User: The target is a DUF3081 domain-containing protein from Gammaproteobacteria.

Target sequence: MTHHWATRDALLLFDVIVSTGQYSEGARELSGIRAWHDYDGYTCWLSFKDLTLTITFHGGLLIECDHKQTRDEFDQQGRHLLATRKARR

Starting binder: MSELEKLLKKLKEAFEEIEDKYDDEVIEELIWMLIFFRIAIEYKQTNNKSRFKKIKEPLRPLAKKAREIAKKHKDNPKLKIFFELFKELIKQ

The two are predicted to dock like this:
């Protein structure tokens, strides 16, 4: 089932990964999702396999993915990480 | 832990107390404040002075937006605490 990402939830997911993920080669990674940002912070990215989620300051979000299965896996993993974050609060 | 990291931790704790209490437009702005401040800390810790100055540019419109949000929600003491911590972080 395809999850529709609100910008707030994508940003929270980004924050989870950059706060608790393992640093490697310019990005942070947690549960297969990588997170990084551009030099001035106006653009933040999440990636998972061939999926890229782009969040732009005051510009919304864009999800690019060629495969429905990858999108479904990302949606499931991202929802799980946000639920885990909420439980640990 | 550096002083800036301690302040960011306090800001995140204040955010967590209010993140379910406002509409998405407000919460998105608060999360962006957290994100820009984390990036600023990264650049300061790596002695990247030019990028540290650049990351402060988005902080100005965020401060303006924060004043608008505070005015609209002036009865909420937890949101006030968040903005007071944010103002302290902007000072360095």
């Amino acid at each position: 089932m395809t999850h529709h990402w609100a910008t707030r939830d994508a940003l929270l997911l980004f924050d989870v990964i950059v706060s608790t993920g393992q640093y490697s080669e310019g990005a942070r990674e947690l549960s297969g999702i990588r997170a990084w940002h551009d030099y001035d912070g106006y653009t933040c990215w999440l990636s998972f396999k061939d999926l890229t989620l782009t969040i732009t300051f005051h510009g919304g979000l864009l999800i690019e993915c060629d495969h429905k299965q990858t999108r479904d896996e990302f949606d499931q993993q991202g929802r799980h990480l946000l639920a885990t974050r909420k439980a640990r609060r | 832990m550096s002083e800036l990291e301690k302040l960011l931790k306090k800001l995140k704790e204040a955010f967590e107390e209010i993140e379910d209490k406002y509409d998405d437009e407000v919460i998105e702005e608060l999360i962006w404040m957290l994100i820009f401040f984390r990036i600023a800390i990264e650049y300061k810790q790596t002695n990247n002075k030019s990028r540290f100055k650049k990351i402060k540019e988005p902080l100005r419109p965020l401060a303006k937006k924060a004043r608008e949000i505070a005015k609209k929600h002036k009865d909420n003491p937890k949101l006030k605490i968040f903005f007071e911590l944010f103002k302290e972080l902007i000072k360095q």

All structures and binding effects here are computed predictions, not experimental measurements.

Any binding benefit from giving the binder arginine in place of Lys12, arginine in place of Tyr43 and tryptophan in place of Leu62?

Expert: None; the mutant is a predicted liability. Arg43 adds a salt bridge to target Asp40, and Trp62 still meets target Phe57. However, binder positions 12 and 38 both lose hydrogen bonds to target Ser19, which may outweigh the gain.

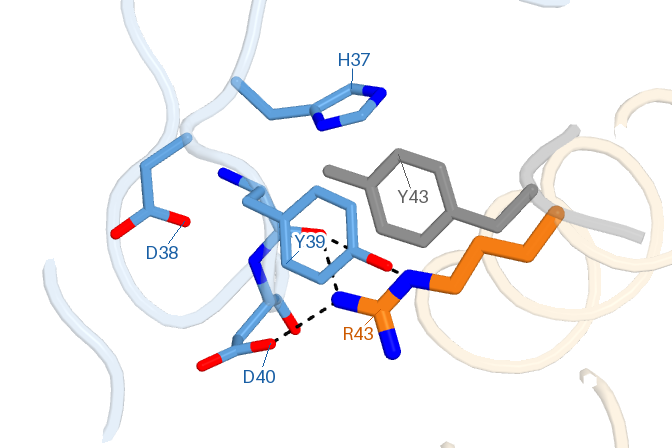
Arginine in place of Tyr43 near target Tyr39 and Asp40, with the old side chain gray, the new orange and target residues blue. Throughout, dashed lines are the polar contacts of just the one model drawn; some don't hold up in repeat predictions, and the text doesn't count them.

User: Are valine in place of Glu19, threonine in place of Glu29, leucine in place of Ile31 and valine in place of Pro58 bad news for binding?

Expert: Neither good nor bad, as modelled. Salt bridges to target Arg85 and Arg89 disappear, as does a hydrogen bond to target His58. Leu31 still covers target Leu11 and Leu12, and new contacts from binder Glu28 may compensate.

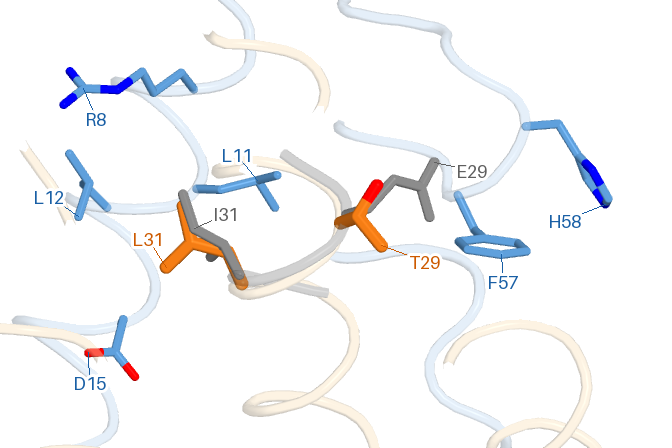
Leucine in place of Ile31 and threonine in place of Glu29, with target Leu11, Leu12 and His58.

User: True or false: phenylalanine in place of Ile31 and glutamine in place of Glu42 would cost some binding.

Expert: True, predicted binding drops. Phe31 loses touch with target Arg8, and Gln42 drops the hydrogen bond to target His37. Binder Phe15 and Arg38 also shed contacts, so the bulky ring may disturb its neighbours.

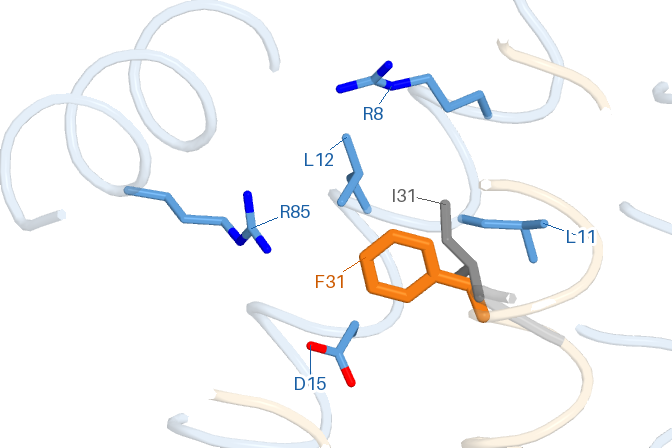
Phenylalanine in place of Ile31, with target Arg8, Leu11 and Leu12.

User: Evaluate alanine in place of Ile27 and isoleucine in place of Pro58: better, worse or equivalent?

Expert: Equivalent, by prediction. Ala27 still touches target Arg8 and Ile58 still meets target Tyr42, suggesting some freedom in size at both positions.

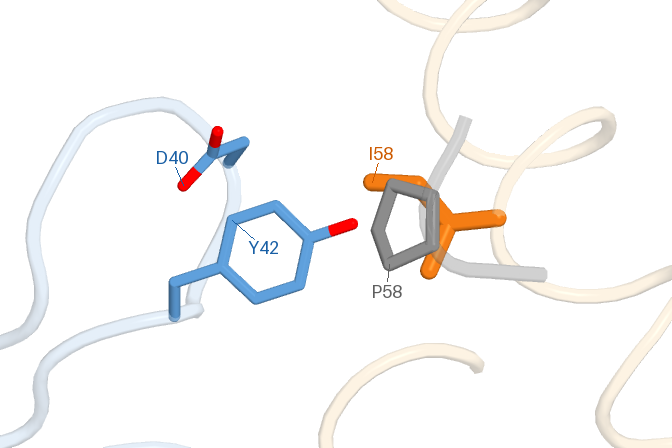
Isoleucine in place of Pro58, with target Asp40 and Tyr42.

User: Any benefit from phenylalanine in place of Ile35, tyrosine in place of Phe36, tyrosine in place of Arg38 and alanine in place of Ile55?

Expert: No predicted benefit or harm. Phe35 trades target Leu11 for Gly41 and Cys44, while Tyr36 hydrogen-bonds to that glycine's backbone. These gains may offset Tyr38 abandoning target Asp15 and Ser19, and Ala55 leaving target Asp40.

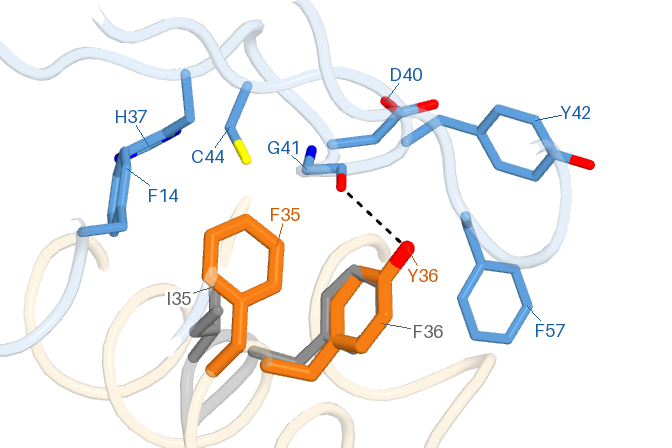
Tyrosine in place of Phe36 and phenylalanine in place of Ile35, with target Phe14, Gly41 and Phe57.

User: Are tyrosine in place of Phe15, histidine in place of Glu29, methionine in place of Tyr43 and arginine in place of Ile55 bad news?

Expert: Yes, very bad news for predicted binding. Methionine cannot replace tyrosine's hydrogen bond to the backbone of target Tyr39, and His29 leaves target His58. Tyr15 stays on target Leu12. Arg55 gains a salt bridge to target Asp40, without rescuing the mutant.

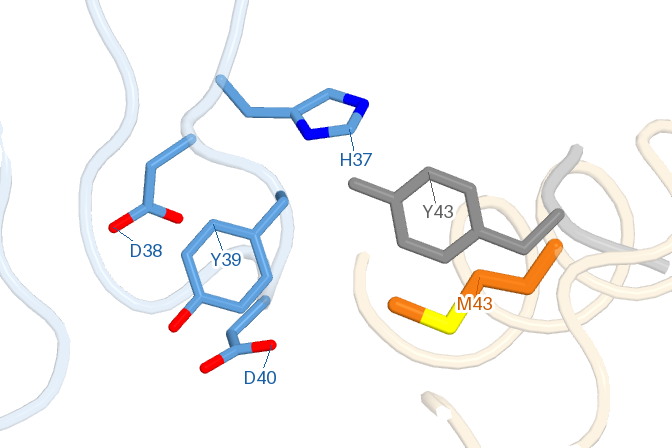
Methionine in place of Tyr43, with target Tyr39 and Asp40.

User: True or false: asparagine in place of Glu16, leucine in place of Arg51 and valine in place of Ile55 would cost binding.

Expert: False; it gains predicted binding and becomes the current lead. Asn16 adds a hydrogen bond to target Arg85 while staying against Arg89. Leu51 and Val55 maintain contact with target Tyr39 and Asp40, respectively. The new bond may help, though no mutation is isolated.

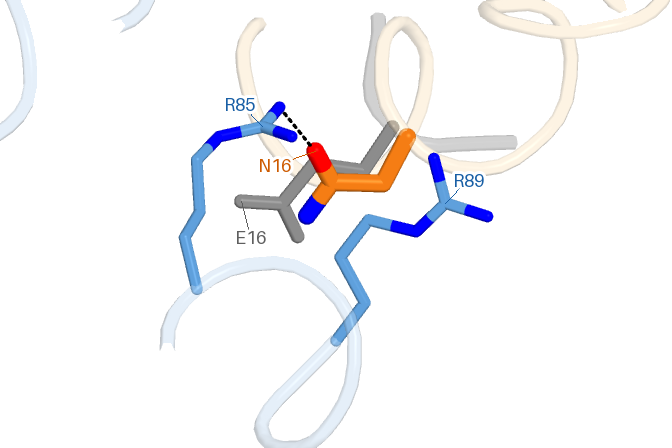
Asparagine in place of Glu16, with target Arg85 and Arg89.

User: Evaluate tryptophan in place of Asn16, glutamate in place of Ile27 and threonine in place of Ile39.

Expert: A much worse binder in the model. Trp16 forfeits the bond to target Arg85, and binder Glu19 and Asp20 lose salt bridges to target Arg89, so this polar patch may resist bulk. Thr39 still touches target His37, and Glu27 pairs with target Arg8.

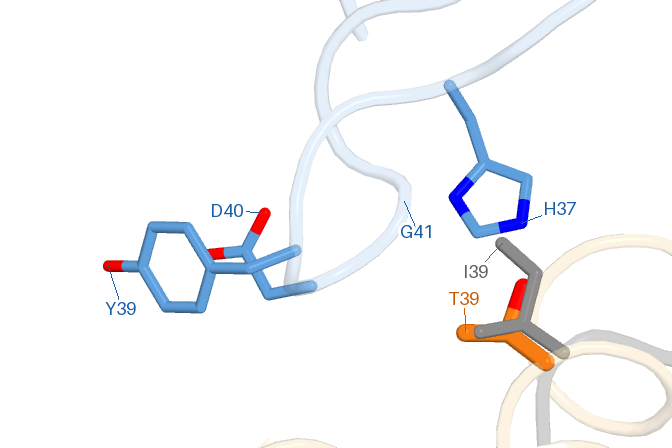
Threonine in place of Ile39, with target His37 and Gly41.

User: Any benefit from glutamate in place of Lys12 and phenylalanine in place of Leu62?

Expert: None; it's an expected liability. Lysine bonds to target Asp15 and Ser19, whereas glutamate holds neither and may be repelled by the aspartate. Phe62 retains contact with target Phe57.

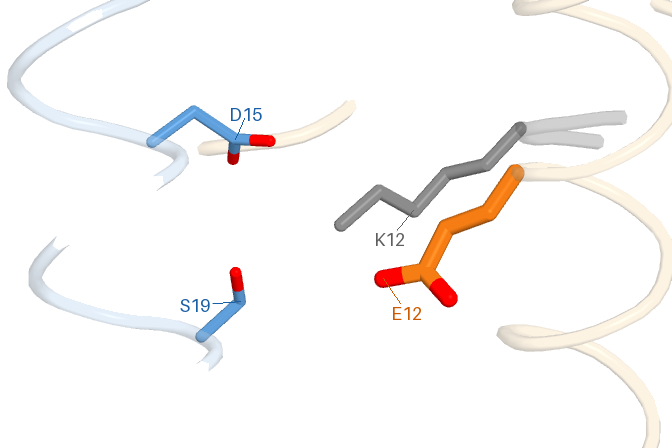
Glutamate in place of Lys12, with target Asp15 and Ser19.

User: Are isoleucine in place of Leu34 and isoleucine in place of Pro58 bad news?

Expert: No, good news for predicted binding, and both enter the current lead. Ile58 rests against target Asp40 and Tyr42, where proline only grazes the tyrosine. Ile34 merely brushes target Asp15. Ile58 appeared in an earlier neutral mutant, so any benefit may depend on context.

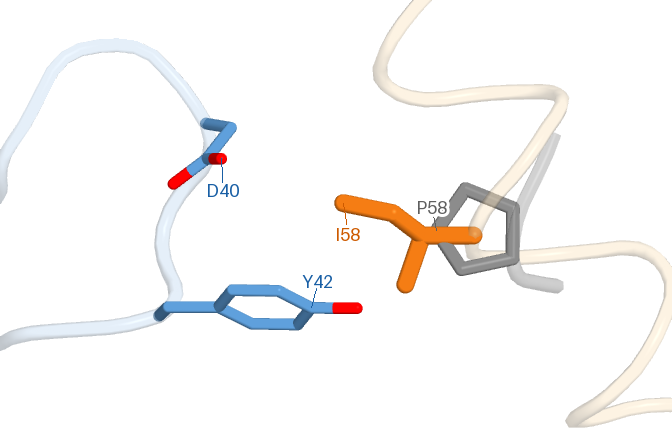
Isoleucine in place of Pro58, beside target Asp40 and Tyr42.

User: True or false: isoleucine in place of Phe15, alanine in place of Arg38 and alanine in place of Val55 would cost binding.

Expert: True, computed binding falls. None of the three holds a steady contact. Ile15 leaves target Leu12, and Ala38 gives up target Asp15, Val18 and Ser19. Unlike the earlier tyrosine, alanine seems too short to reach even that valine.

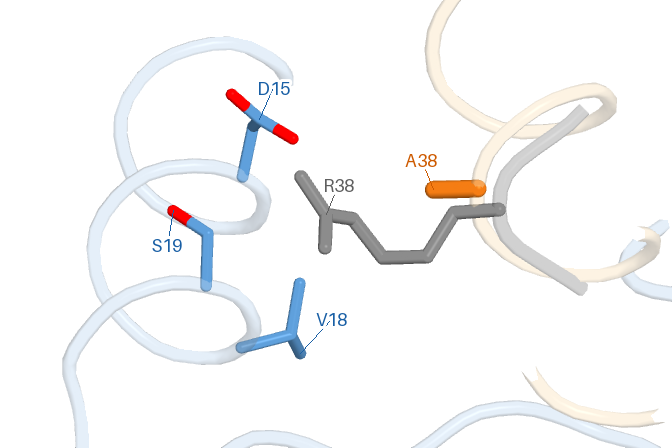
Alanine in place of Arg38, with target Asp15, Val18 and Ser19.

User: Evaluate serine in place of Ile31 and leucine in place of Phe36.

Expert: A far worse binder, by prediction. Small, polar Ser31 keeps target Leu11 but loses Arg8 and Leu12. Leu36 keeps target Gly41 but loses Tyr42 and Phe57. Together they probably underfill the hydrophobic centre of the interface.

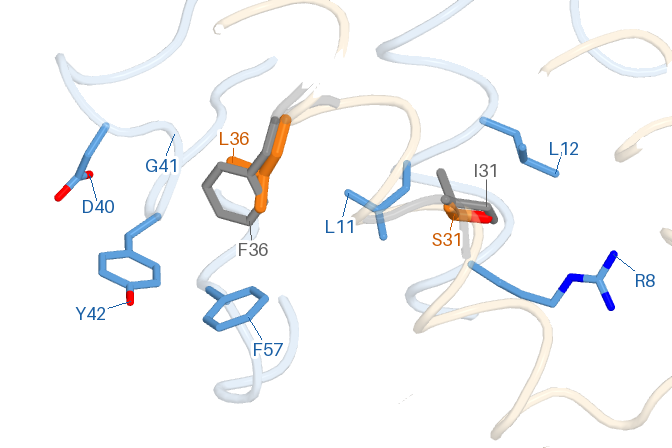
Leucine in place of Phe36 and serine in place of Ile31, with target Leu11, Leu12 and Phe57.

User: Any benefit from valine in place of Ile27 and lysine in place of Pro61?

Expert: No benefit or harm is expected. Valine preserves the contact with target Arg8, and position 61 has no lasting target contact either way.

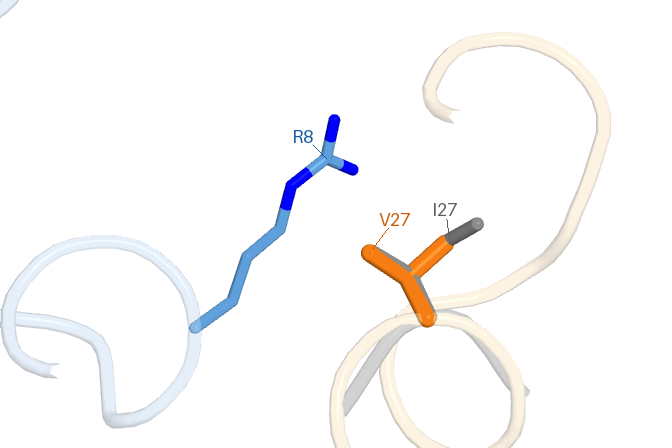
Valine in place of Ile27, with target Arg8.

User: Are leucine in place of Ile18, leucine in place of Ile31, histidine in place of Tyr43 and valine in place of Phe86 bad news?

Expert: No, predicted binding improves, making this the current lead. Leu31 keeps target Arg8, Leu11 and Leu12, His43 preserves the hydrogen bond to target Tyr39's backbone, and binder Lys54 now meets target Asp40. Positions 18 and 86 make no steady target contact. These modest changes don't clearly explain the gain.

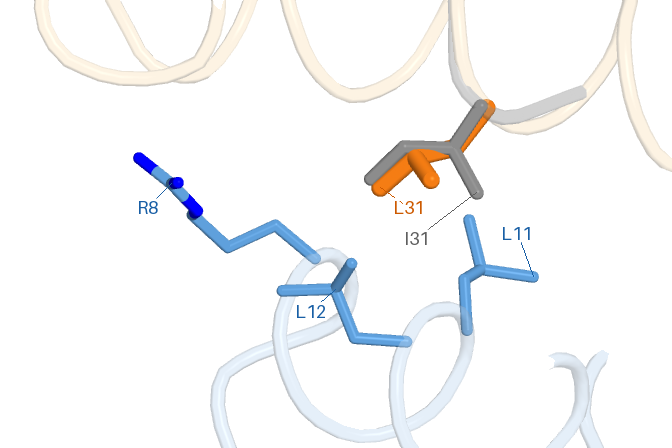
Leucine in place of Ile31, with target Arg8, Leu11 and Leu12.

User: True or false: alanine in place of Lys12, glutamate in place of Asp20, glutamate in place of Asp24 and serine in place of Ile27 would cost binding.

Expert: True, the model expects weaker binding. Ala12 cannot bond to target Asp15 or Ser19. Glu20 switches from target Arg89 to Lys86. Glu24 and Ser27 touch target Arg8, but the salt bridge from position 24 is gone, suggesting that reach matters alongside charge.

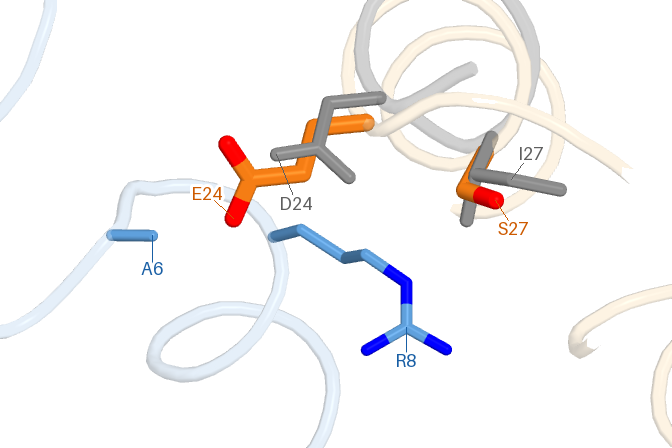
Glutamate in place of Asp24 and serine in place of Ile27, with target Arg8.

User: Evaluate glutamine in place of Glu28, methionine in place of Glu29 and lysine in place of Glu42.

Expert: Equivalent in predicted binding, so the current lead stands. Gln28 adds contact with target Leu11 and a hydrogen bond to target Arg8's backbone, perhaps offsetting Met29 leaving target His58. Lys42 still hydrogen-bonds to target His37 despite the reversed charge.

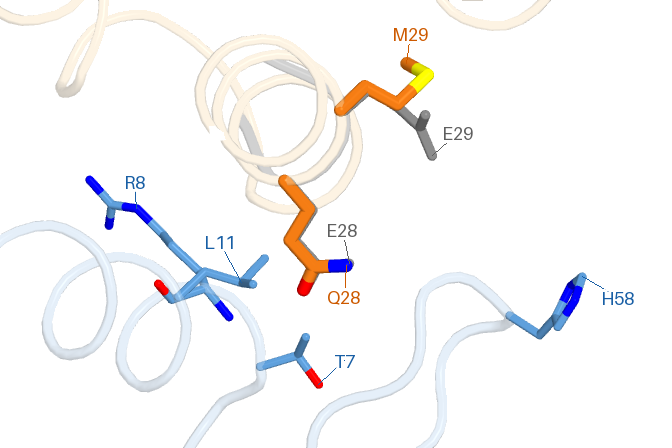
Glutamine in place of Glu28 and methionine in place of Glu29, with target Arg8, Leu11 and His58.

User: Which design is best overall, and what does this target want?

Expert: The current lead, predicted to bind far better than the start, with a confidently modelled interface. It carries Asn16, Leu18, Leu31, Ile34, His43, Leu51, Val55, Ile58 and Val86.

Final binder: MSELEKLLKKLKEAFNELEDKYDDEVIEELLWMIIFFRIAIEHKQTNNKSLFKKVKEILRPLAKKAREIAKKHKDNPKLKIFFELVKELIKQ

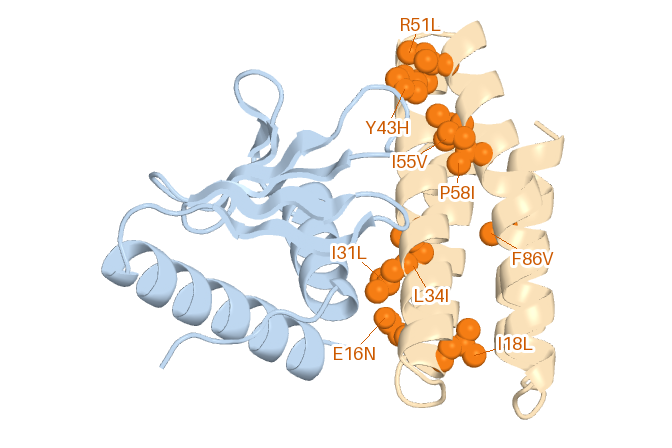
The final complex, with the target pale blue, the binder pale orange and side chains differing from the start as orange spheres.

The predictions favor a hydrophobic centre on the binder's second helix: leucine or isoleucine at 31 against target Leu11 and Leu12, Ile35 against target Phe14, and an aromatic at 36 against target Phe57. Binder Trp32 contacts five target residues, though it is never varied.

Around that centre, they favor binder Lys12 and Arg38 facing target Asp15 and Ser19, and binder Asn16, Glu19, Asp20 and Asp24 facing target Arg8, Arg85 and Arg89. The target's Tyr39 to Tyr42 loop suits a hydrogen-bonding ring at binder position 43 and aliphatic side chains at 51, 55 and 58. Binder positions 27 and 29 appear more forgiving.

Since mutations come in groups, the cautions are inferences: avoid replacing Lys12, putting tryptophan at 16, methionine at 43 or alanine at 38, using serine or phenylalanine at 31, or removing the ring at 36.